User: The surface this nanobody covers, on a fungal thioesterase domain-containing protein, is made of a strand, a neighbouring helix and nearby loops.

The target sequence is: MPRLVFLVQNRLGSVHGGLLATVVDMGGSLALASKGLFATGVSTDINISYISGAKQNEIISVDARCDKLGKTLAFTSVEMTCNGKLVALGRHNKFVAQAYSHPENEIGKK

The starting nanobody is: QVQLQESGGGLVQAGGSLRLSCAASGSDTSNSRMGWYRQAPGKQREFVAISHGDLDVFAGSVKGRFTISRDNAKNTVYLQMNSLEPEDTAVYYCNVEEPGDNYWGQGTQVTVSA

The two are predicted to dock like this:
């Protein structure tokens, strides 16, 4: 499946580690949403390697992938680049067992 | 428990602009991720934009044409859509993400005619 690619900008401050952690969290959830799991469940693990910084108002390109969507656990990876340079790498795993019954989820409709 | 009411949808010609609003009630959403998804006929619902704190997040297809903003005093998020194209035609849904929960509006139709 194609990866979800999106763009992130911090308009009010420098791109700090906490902001990058937020992007990994968000990226994992969006990767699952791209497969129709819009109510996704709870995080079991978020891992981040901080490679380099990005400046205020620089656009970070985020590549988020659902590596596996199982019945109980989902595994996602997030890669962040800025101007062609690697900024951070992340993994975001979620417990998804209860999410499949959520009425907002549209996995496999039709 | 959060309730969401979208407004501002309608019919517009290509190149035009619309501003969508999503008012949240039931709790303070100023620290929540609020944003927009859209669903075109025959397609899967897709991410459009999210606002979280100082962070704006956009799908690549709308970069430079759409902006997102919040008015925390009104518990409201806005999507400003400029340079609209027929491919932007969809039902636009507001979303609020809370820990363990997601809340969705009923959607507002945006139709962009050539």
């Amino acid at each position: 499946m194609p990866r979800l690619v999106f763009l992130v900008q911090n308009r009010l401050g420098s791109v700090h580690g906490g902001l990058l952690a937020t992007v990994v969290d968000m990226g994992g959830s969006l990767a699952l949403a791209s497969k129709g799991l819009f109510a996704t469940g709870v995080s079991t693990d978020i891992n981040i390697s901080y490679i380099s910084g990005a400046k205020q108002n620089e656009i970070i390109s985020v590549d988020a992938r659902c590596d596996k969507l199982g019945k109980t656990l989902a595994f996602t990876s997030v890669e962040m680049t800025c101007n062609g340079k690697l900024v951070a790498l992340g993994r975001h795993n979620k417990f998804v067992a209860q999410a499949y019954s959520h009425p907002e989820n549209e996995i496999g409709k039709k | 428990q959060v309730q969401l009411q979208e407004s501002g949808g309608g019919l517009v010609q290509a190149g035009g602009s619309l501003r969508l609003s999503c008012a949240a009630s039931g709790s303070d959403t100023s620290n929540s991720r609020m944003g927009w998804y859209r669903q075109a006929p025959g397609k899967q619902r897709e991410f459009v934009a999210i606002s979280h704190g100082d962070l704006d997040v956009f799908a690549g297809s709308v970069k430079g044409r759409f902006t997102i903003s919040r008015d925390n005093a009104k518990n409201t998020v806005y999507l400003q859509m400029n340079s609209l194209e027929p491919e932007d035609t969809a039902v636009y849904y507001c979303n609020v993400e809370e820990p363990g929960d997601n809340y969705w509006g009923q959607g507002t139709q945006v139709t962009v005619s050539a």

How does the binder sit there?

Advisor: Its CDR2 runs along the target's strand, pairing backbone to backbone with Leu7 and Gln9, and reaches the helix around Met26. Binder framework residues cover the target's Phe38. All structures here are models, and every effect on binding is predicted from them, not measured.

Numbering is sequential along each chain, not by an antibody scheme. Each variant is compared with the template, the best design so far.

User: The first variant changes Thr29 to Val in CDR1 and Phe58 to Tyr in CDR2. Thr29 has no stable contact, while Phe58 forms a backbone hydrogen bond with the target's Leu7. What happens?

Advisor: The pair is predicted to be neutral, so the template stays. Val29 makes no lasting contact either, and Tyr58 keeps the backbone bond, which has no evident use for an added hydroxyl.

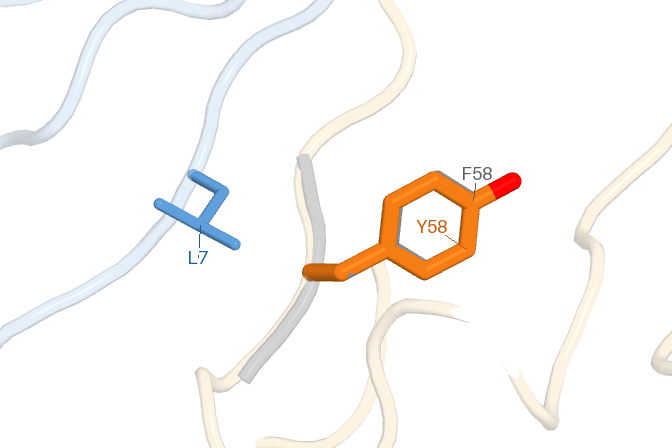
Phe58 to Tyr beside the target's Leu7, with the old side chain gray, the new one orange and target residues blue. In every panel, a dashed line is a polar contact in that particular model; the text goes by what most predictions agree on, which may be fewer bonds.

User: What about Asp56 to Tyr in CDR2? The aspartate pairs its backbone with the target's Gln9 and lies against Arg11, forming a salt bridge.

Advisor: Computed binding holds about level. Tyr56 keeps the backbone pairing, rests on the target's Arg11 and hydrogen bonds to it, which may make up for the lost salt bridge.

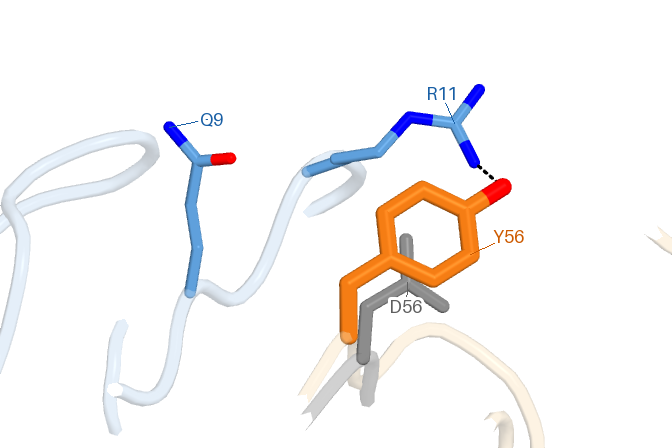
Asp56 to Tyr, with the target's Gln9 and Arg11.

User: In CDR3, Glu97 only grazes the target's Ser29. How does Glu97 to His fare?

Advisor: It is predicted to be neutral. His97 finds no regular partner, and the glutamate probably had little to lose.

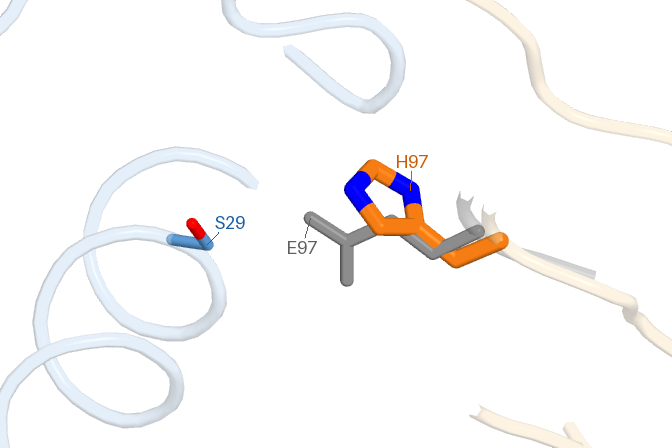
Glu97 to His near the target's Ser29.

User: Asp54, in CDR2, rests against the target's Leu12. What does Asp54 to Lys do?

Advisor: Reversing the charge leaves computed binding much the same. Lys54 still meets the target's Leu12 and makes a hydrogen bond to Arg11 involving the backbone. A negative charge seems not to be required here.

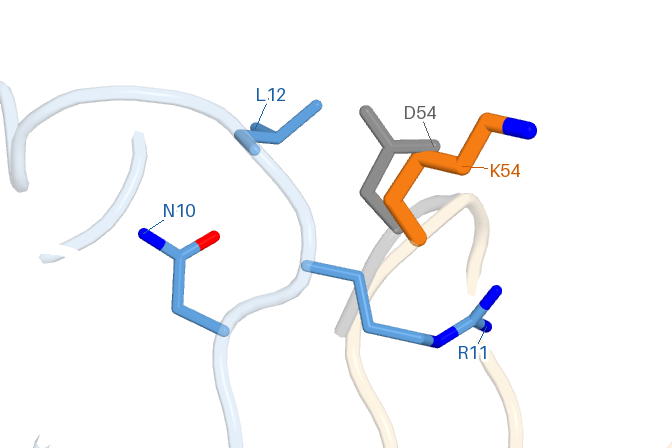
Asp54 to Lys, with the target's Asn10, Arg11 and Leu12.

User: And Asn102 to Tyr, where the CDR3 asparagine sits against the target's Ala39?

Advisor: The prediction is neutral. The ring touches the target's Phe38 as well as Ala39, but the wider contact brings no clear gain.

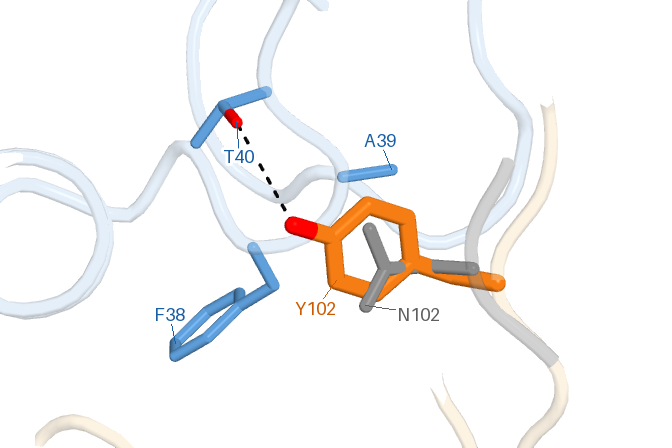
Asn102 to Tyr, with the target's Phe38, Ala39 and Thr40.

User: Another variant combines Arg33 to Gly with Asp54 to Leu. Arg33, in CDR1, forms a salt bridge with the target's Asp25 and lies on Met26, while Asp54 touches the target's Leu12.

Advisor: Computed binding goes down, and the variant is set aside. The model cannot place the binder reliably, so there are no new contacts to describe. Glycine removes the side chain that reached the helix, and leucine makes a polar position greasy. Either could be responsible, or both.

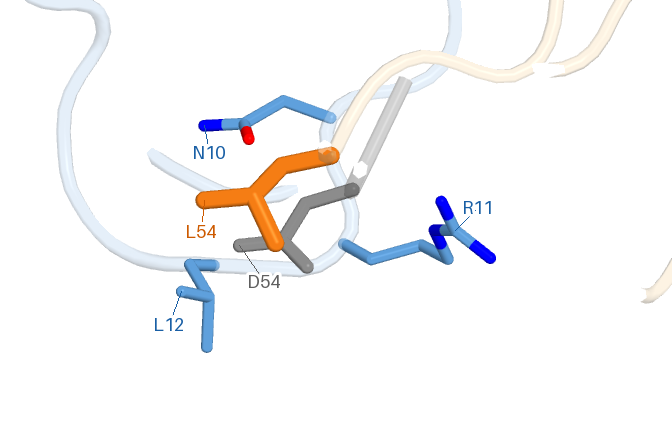
Asp54 to Leu, with the target's Asn10, Arg11 and Leu12.

User: How about Leu55 to Phe with Asp56 to Thr? Leu55, in CDR2, nestles among the target's Val8, Asn10 and Leu19. Asp56 has its backbone bond to Gln9 and salt bridge to Arg11 on the target.

Advisor: Together they are predicted to be neutral. Phe55 keeps leucine's partners and extends to the target's Thr22 and Met26. Thr56 retains the backbone bond but lets go of Arg11. A gain may offset a loss, or neither may matter much.

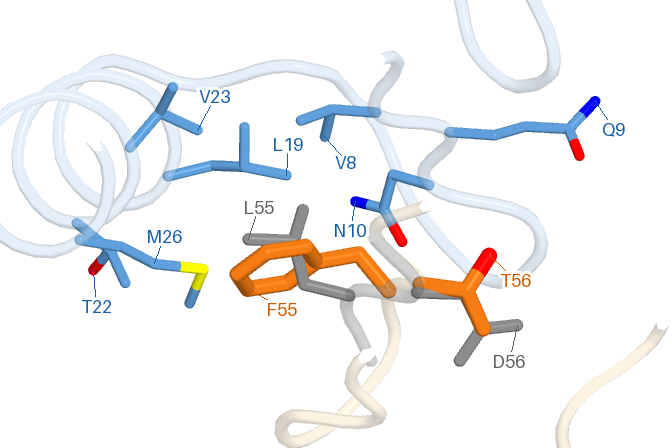
Leu55 to Phe and Asp56 to Thr, with target residues including Val8, Gln9, Leu19, Thr22 and Met26.

User: Now take Ile50 to Val with Asp54 to Tyr. Ile50, in CDR2, leans on Met26 and Leu30 of the target's helix, and Asp54 on its Leu12.

Advisor: Computed binding hardly moves. The shorter Val50 only brushes the target's Met26, while Tyr54 stays on Leu12 and bonds backbone to backbone with Arg11. As these changes come together, it is unclear whether trimming position 50 carries a cost.

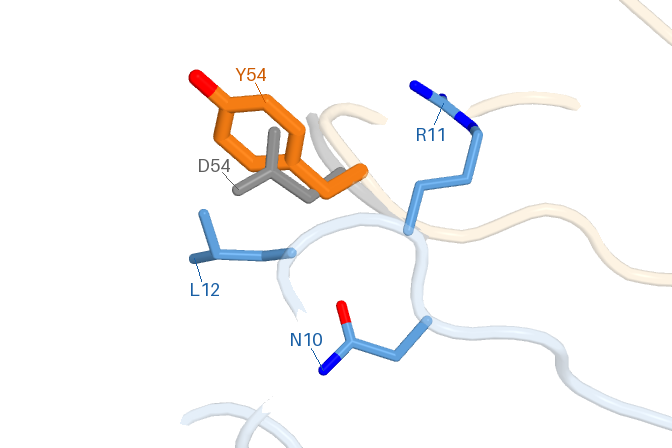
Asp54 to Tyr, with the target's Asn10, Arg11 and Leu12.

User: What follows from Asp101 to Ser? This CDR3 aspartate has no persistent contact with the target.

Advisor: The change is predicted to be neutral. Serine has none either, so the charge here probably matters little.

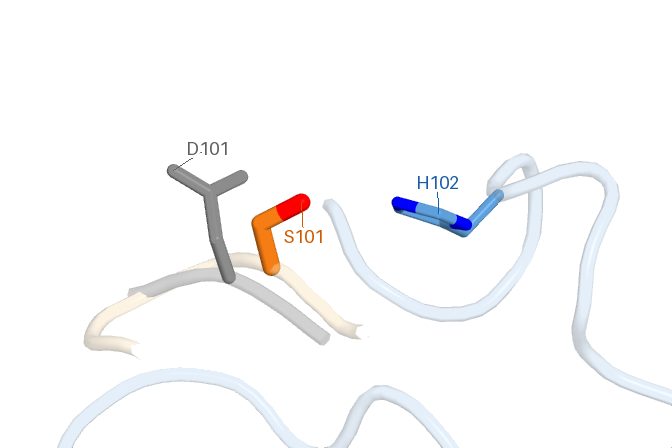
Asp101 to Ser near the target's His102.

User: Its neighbour Gly100 just skims the target's Val42. What about Gly100 to Pro?

Advisor: Computed binding is about unchanged. Pro100 skims the same valine, and elsewhere the binder's Asp56 no longer lies against the target's Arg11. Proline restricts the backbone, but any stiffening of the loop brings no visible return.

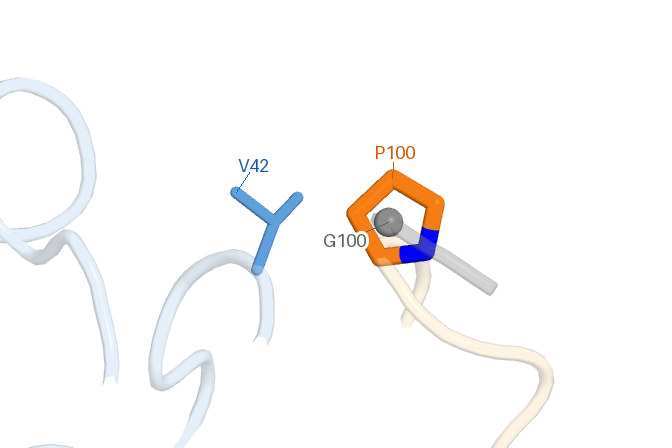
Gly100 to Pro near the target's Val42.

User: Back in CDR2, a variant has Phe58 to Ile and Ala59 to Ile. Phe58 pairs its backbone with the target's Leu7, and Ala59 makes only glancing contact with the target's Phe6.

Advisor: Computed binding goes up, and this variant becomes the template. Ile58 keeps the backbone bond, Ile59 settles against the target's Leu4, and the binder's Gly60 gains a backbone hydrogen bond with the target's Val5.

The strand pairing therefore grows longer. Isoleucine branches close to the backbone and favors an extended conformation, so it may support that pairing while adding hydrophobic contact. Neither change is tested alone, so the credit belongs to the pair.

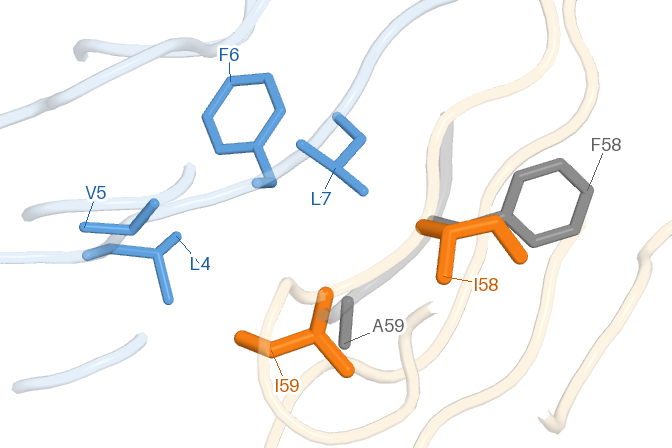
Phe58 to Ile and Ala59 to Ile along the target's Leu4, Val5, Phe6 and Leu7.

User: On that template, what does Glu98 to Thr do? The CDR3 glutamate has no steady partner on the target.

Advisor: It is predicted to be neutral. Thr98 also stays clear of the target, which likely explains the indifference.

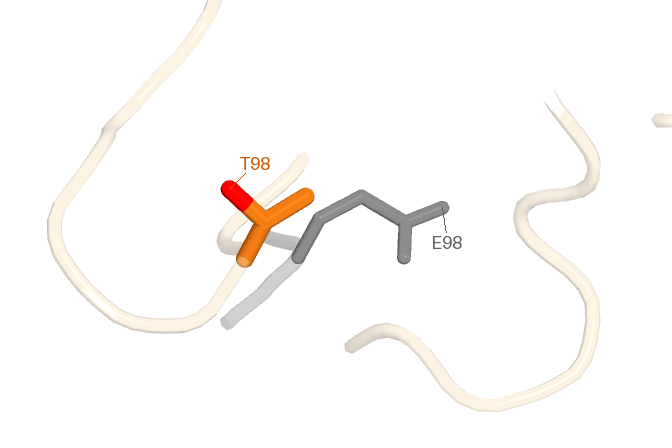
Glu98 to Thr, with no target residue near enough to draw.

User: And Asp56 to Glu? The aspartate still has its backbone bond to the target's Gln9 and salt bridge to Arg11.

Advisor: Computed binding stays level, with both interactions preserved. Aspartate, glutamate, tyrosine and threonine all keep the backbone bond, suggesting that this position serves mainly through its main chain.

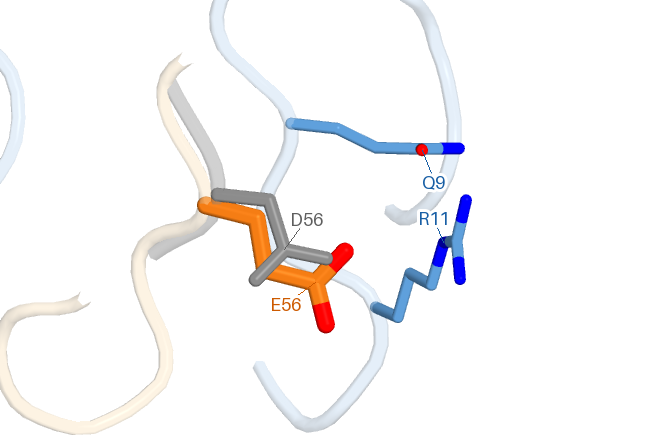
Asp56 to Glu, with the target's Gln9 and Arg11.

User: What about Asp54 to Glu? In the present template, Asp54 touches the target's Leu12 and shares a backbone hydrogen bond with its Arg11.

Advisor: This change is predicted to be beneficial and is carried into the template. Glu54 keeps both contacts and adds a hydrogen bond to the target's Asn10, while the binder's Leu55 gains contact with the target's Thr22. The extra methylene plausibly puts the carboxylate within reach of the asparagine. Since lysine was tolerated, fit seems a likelier reason than charge alone.

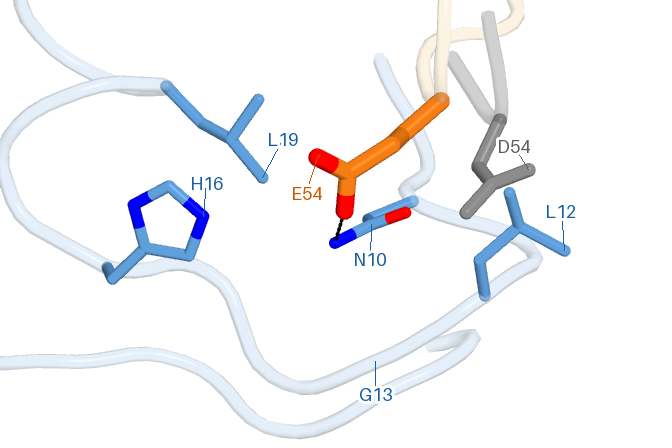
Asp54 to Glu, with the target's Asn10, Leu12, Gly13, His16 and Leu19.

User: Then comes Glu54 to Ile, replacing the residue that bonds to the target's Asn10 and Arg11 and touches Leu12.

Advisor: Computed binding goes down sharply, so Glu54 stays. Ile54 contacts the target's Leu12 and Leu19 but loses both hydrogen bonds, and the binder's Ile50 comes off the target's Met26.

A branched, purely hydrocarbon side chain may pull this loop out of its backbone pairing with Arg11. Size alone seems an unlikely cause, because tyrosine was accommodated. Every tolerated residue here has a polar end, and the variant containing leucine also fared poorly, though it lacked Arg33 too.

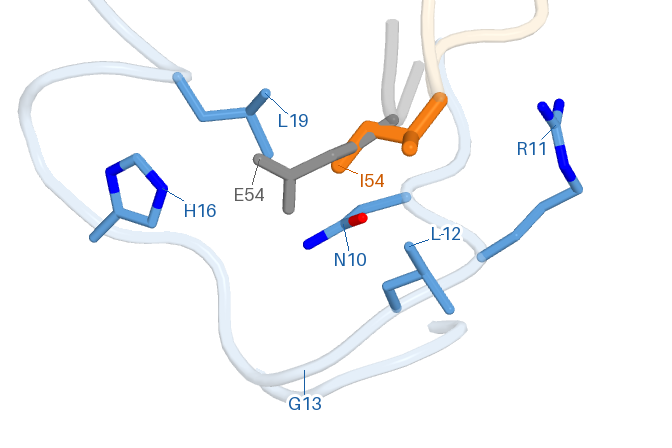
Glu54 to Ile, with target residues including Asn10, Arg11, Leu12 and Leu19.

User: What does Arg33 to Phe do, given the arginine's salt bridge with the target's Asp25 and its contact with Met26?

Advisor: It is predicted to be deleterious, and the template keeps Arg33. Phe33 lies on the target's Thr22 and Met26 but cannot pair with Asp25. The binder's His52 loses the target's Met26, and Leu55 loses Thr22. A new salt bridge from the binder's Arg45 to the target's Glu106 does not make up the difference.

Arginine probably suits this spot because its hydrocarbon stem can cover methionine while its charged tip meets aspartate. A phenyl ring does only the first job.

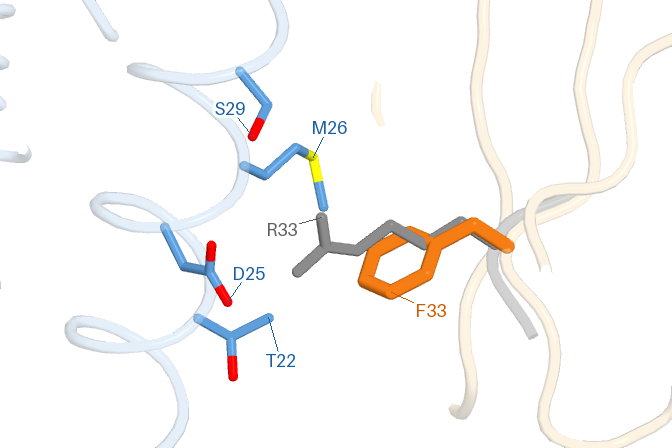
Arg33 to Phe, with the target's Thr22, Asp25, Met26 and Ser29.

User: And Val57 to Tyr? This CDR2 valine touches Phe6 and Val8 on the target's strand and Met26 on its helix.

Advisor: Computed binding goes up, making this the new template. Tyr57 has the same partners as valine. The binder's Phe47 gains contact with the target's Leu4, while Ile50 loses the target's Leu30 and His52 loses Met26. The larger ring may fill the space between strand and helix better, though the contacts alone do not explain the gain.

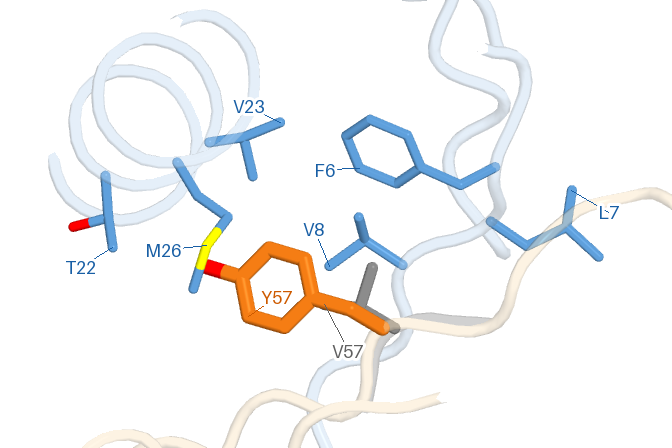
Val57 to Tyr, with target residues including Phe6, Val8, Thr22, Val23 and Met26.

User: Which design comes out best overall?

Advisor: That last template does, with computed binding far above the start and a confidently modelled interface. It carries Asp54 to Glu, Val57 to Tyr, Phe58 to Ile and Ala59 to Ile.

Its sequence is: QVQLQESGGGLVQAGGSLRLSCAASGSDTSNSRMGWYRQAPGKQREFVAISHGELDYIIGSVKGRFTISRDNAKNTVYLQMNSLEPEDTAVYYCNVEEPGDNYWGQGTQVTVSA

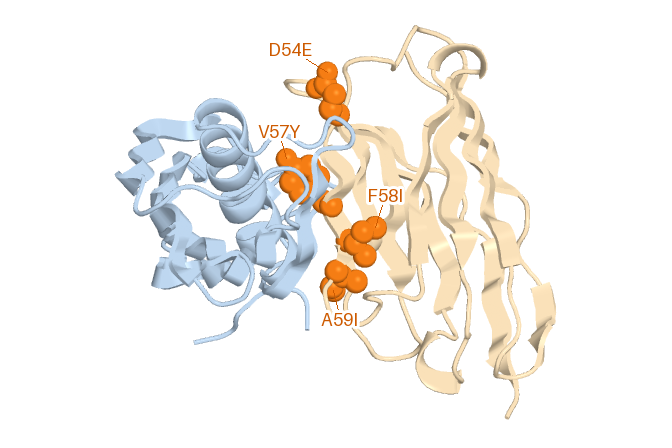
The whole final complex, with the target pale blue, the binder pale orange and side chains that differ from the start as orange spheres.

User: So what does this target want from a binder?

Advisor: The predictions favor an extended CDR2 paired with the target's backbone, joining binder positions 54, 56, 58 and 60 to the target's Arg11, Gln9, Leu7 and Val5. Isoleucines at 58 and 59 are favored together. Between strand and helix, the models favor hydrophobic bulk, with leucine at 55 and tyrosine at 57.

Glutamate does best at binder position 54, beside the target's Asn10, although their hydrogen bond appears only as close contact in the final model. Arginine is favored at 33, facing the target's Asp25 and Met26. The binder's Phe47 covers the target's Leu4, Phe6 and Leu30, and its Tyr37, Arg45 and Trp104 surround the target's Phe38, but these framework positions are untested.

Position 56 accepts varied side chains, and the CDR3 changes tried make little predicted difference. The predictions argue against giving up Arg33 or putting a branched, purely hydrocarbon side chain at 54, even where the replacement makes new hydrophobic contacts.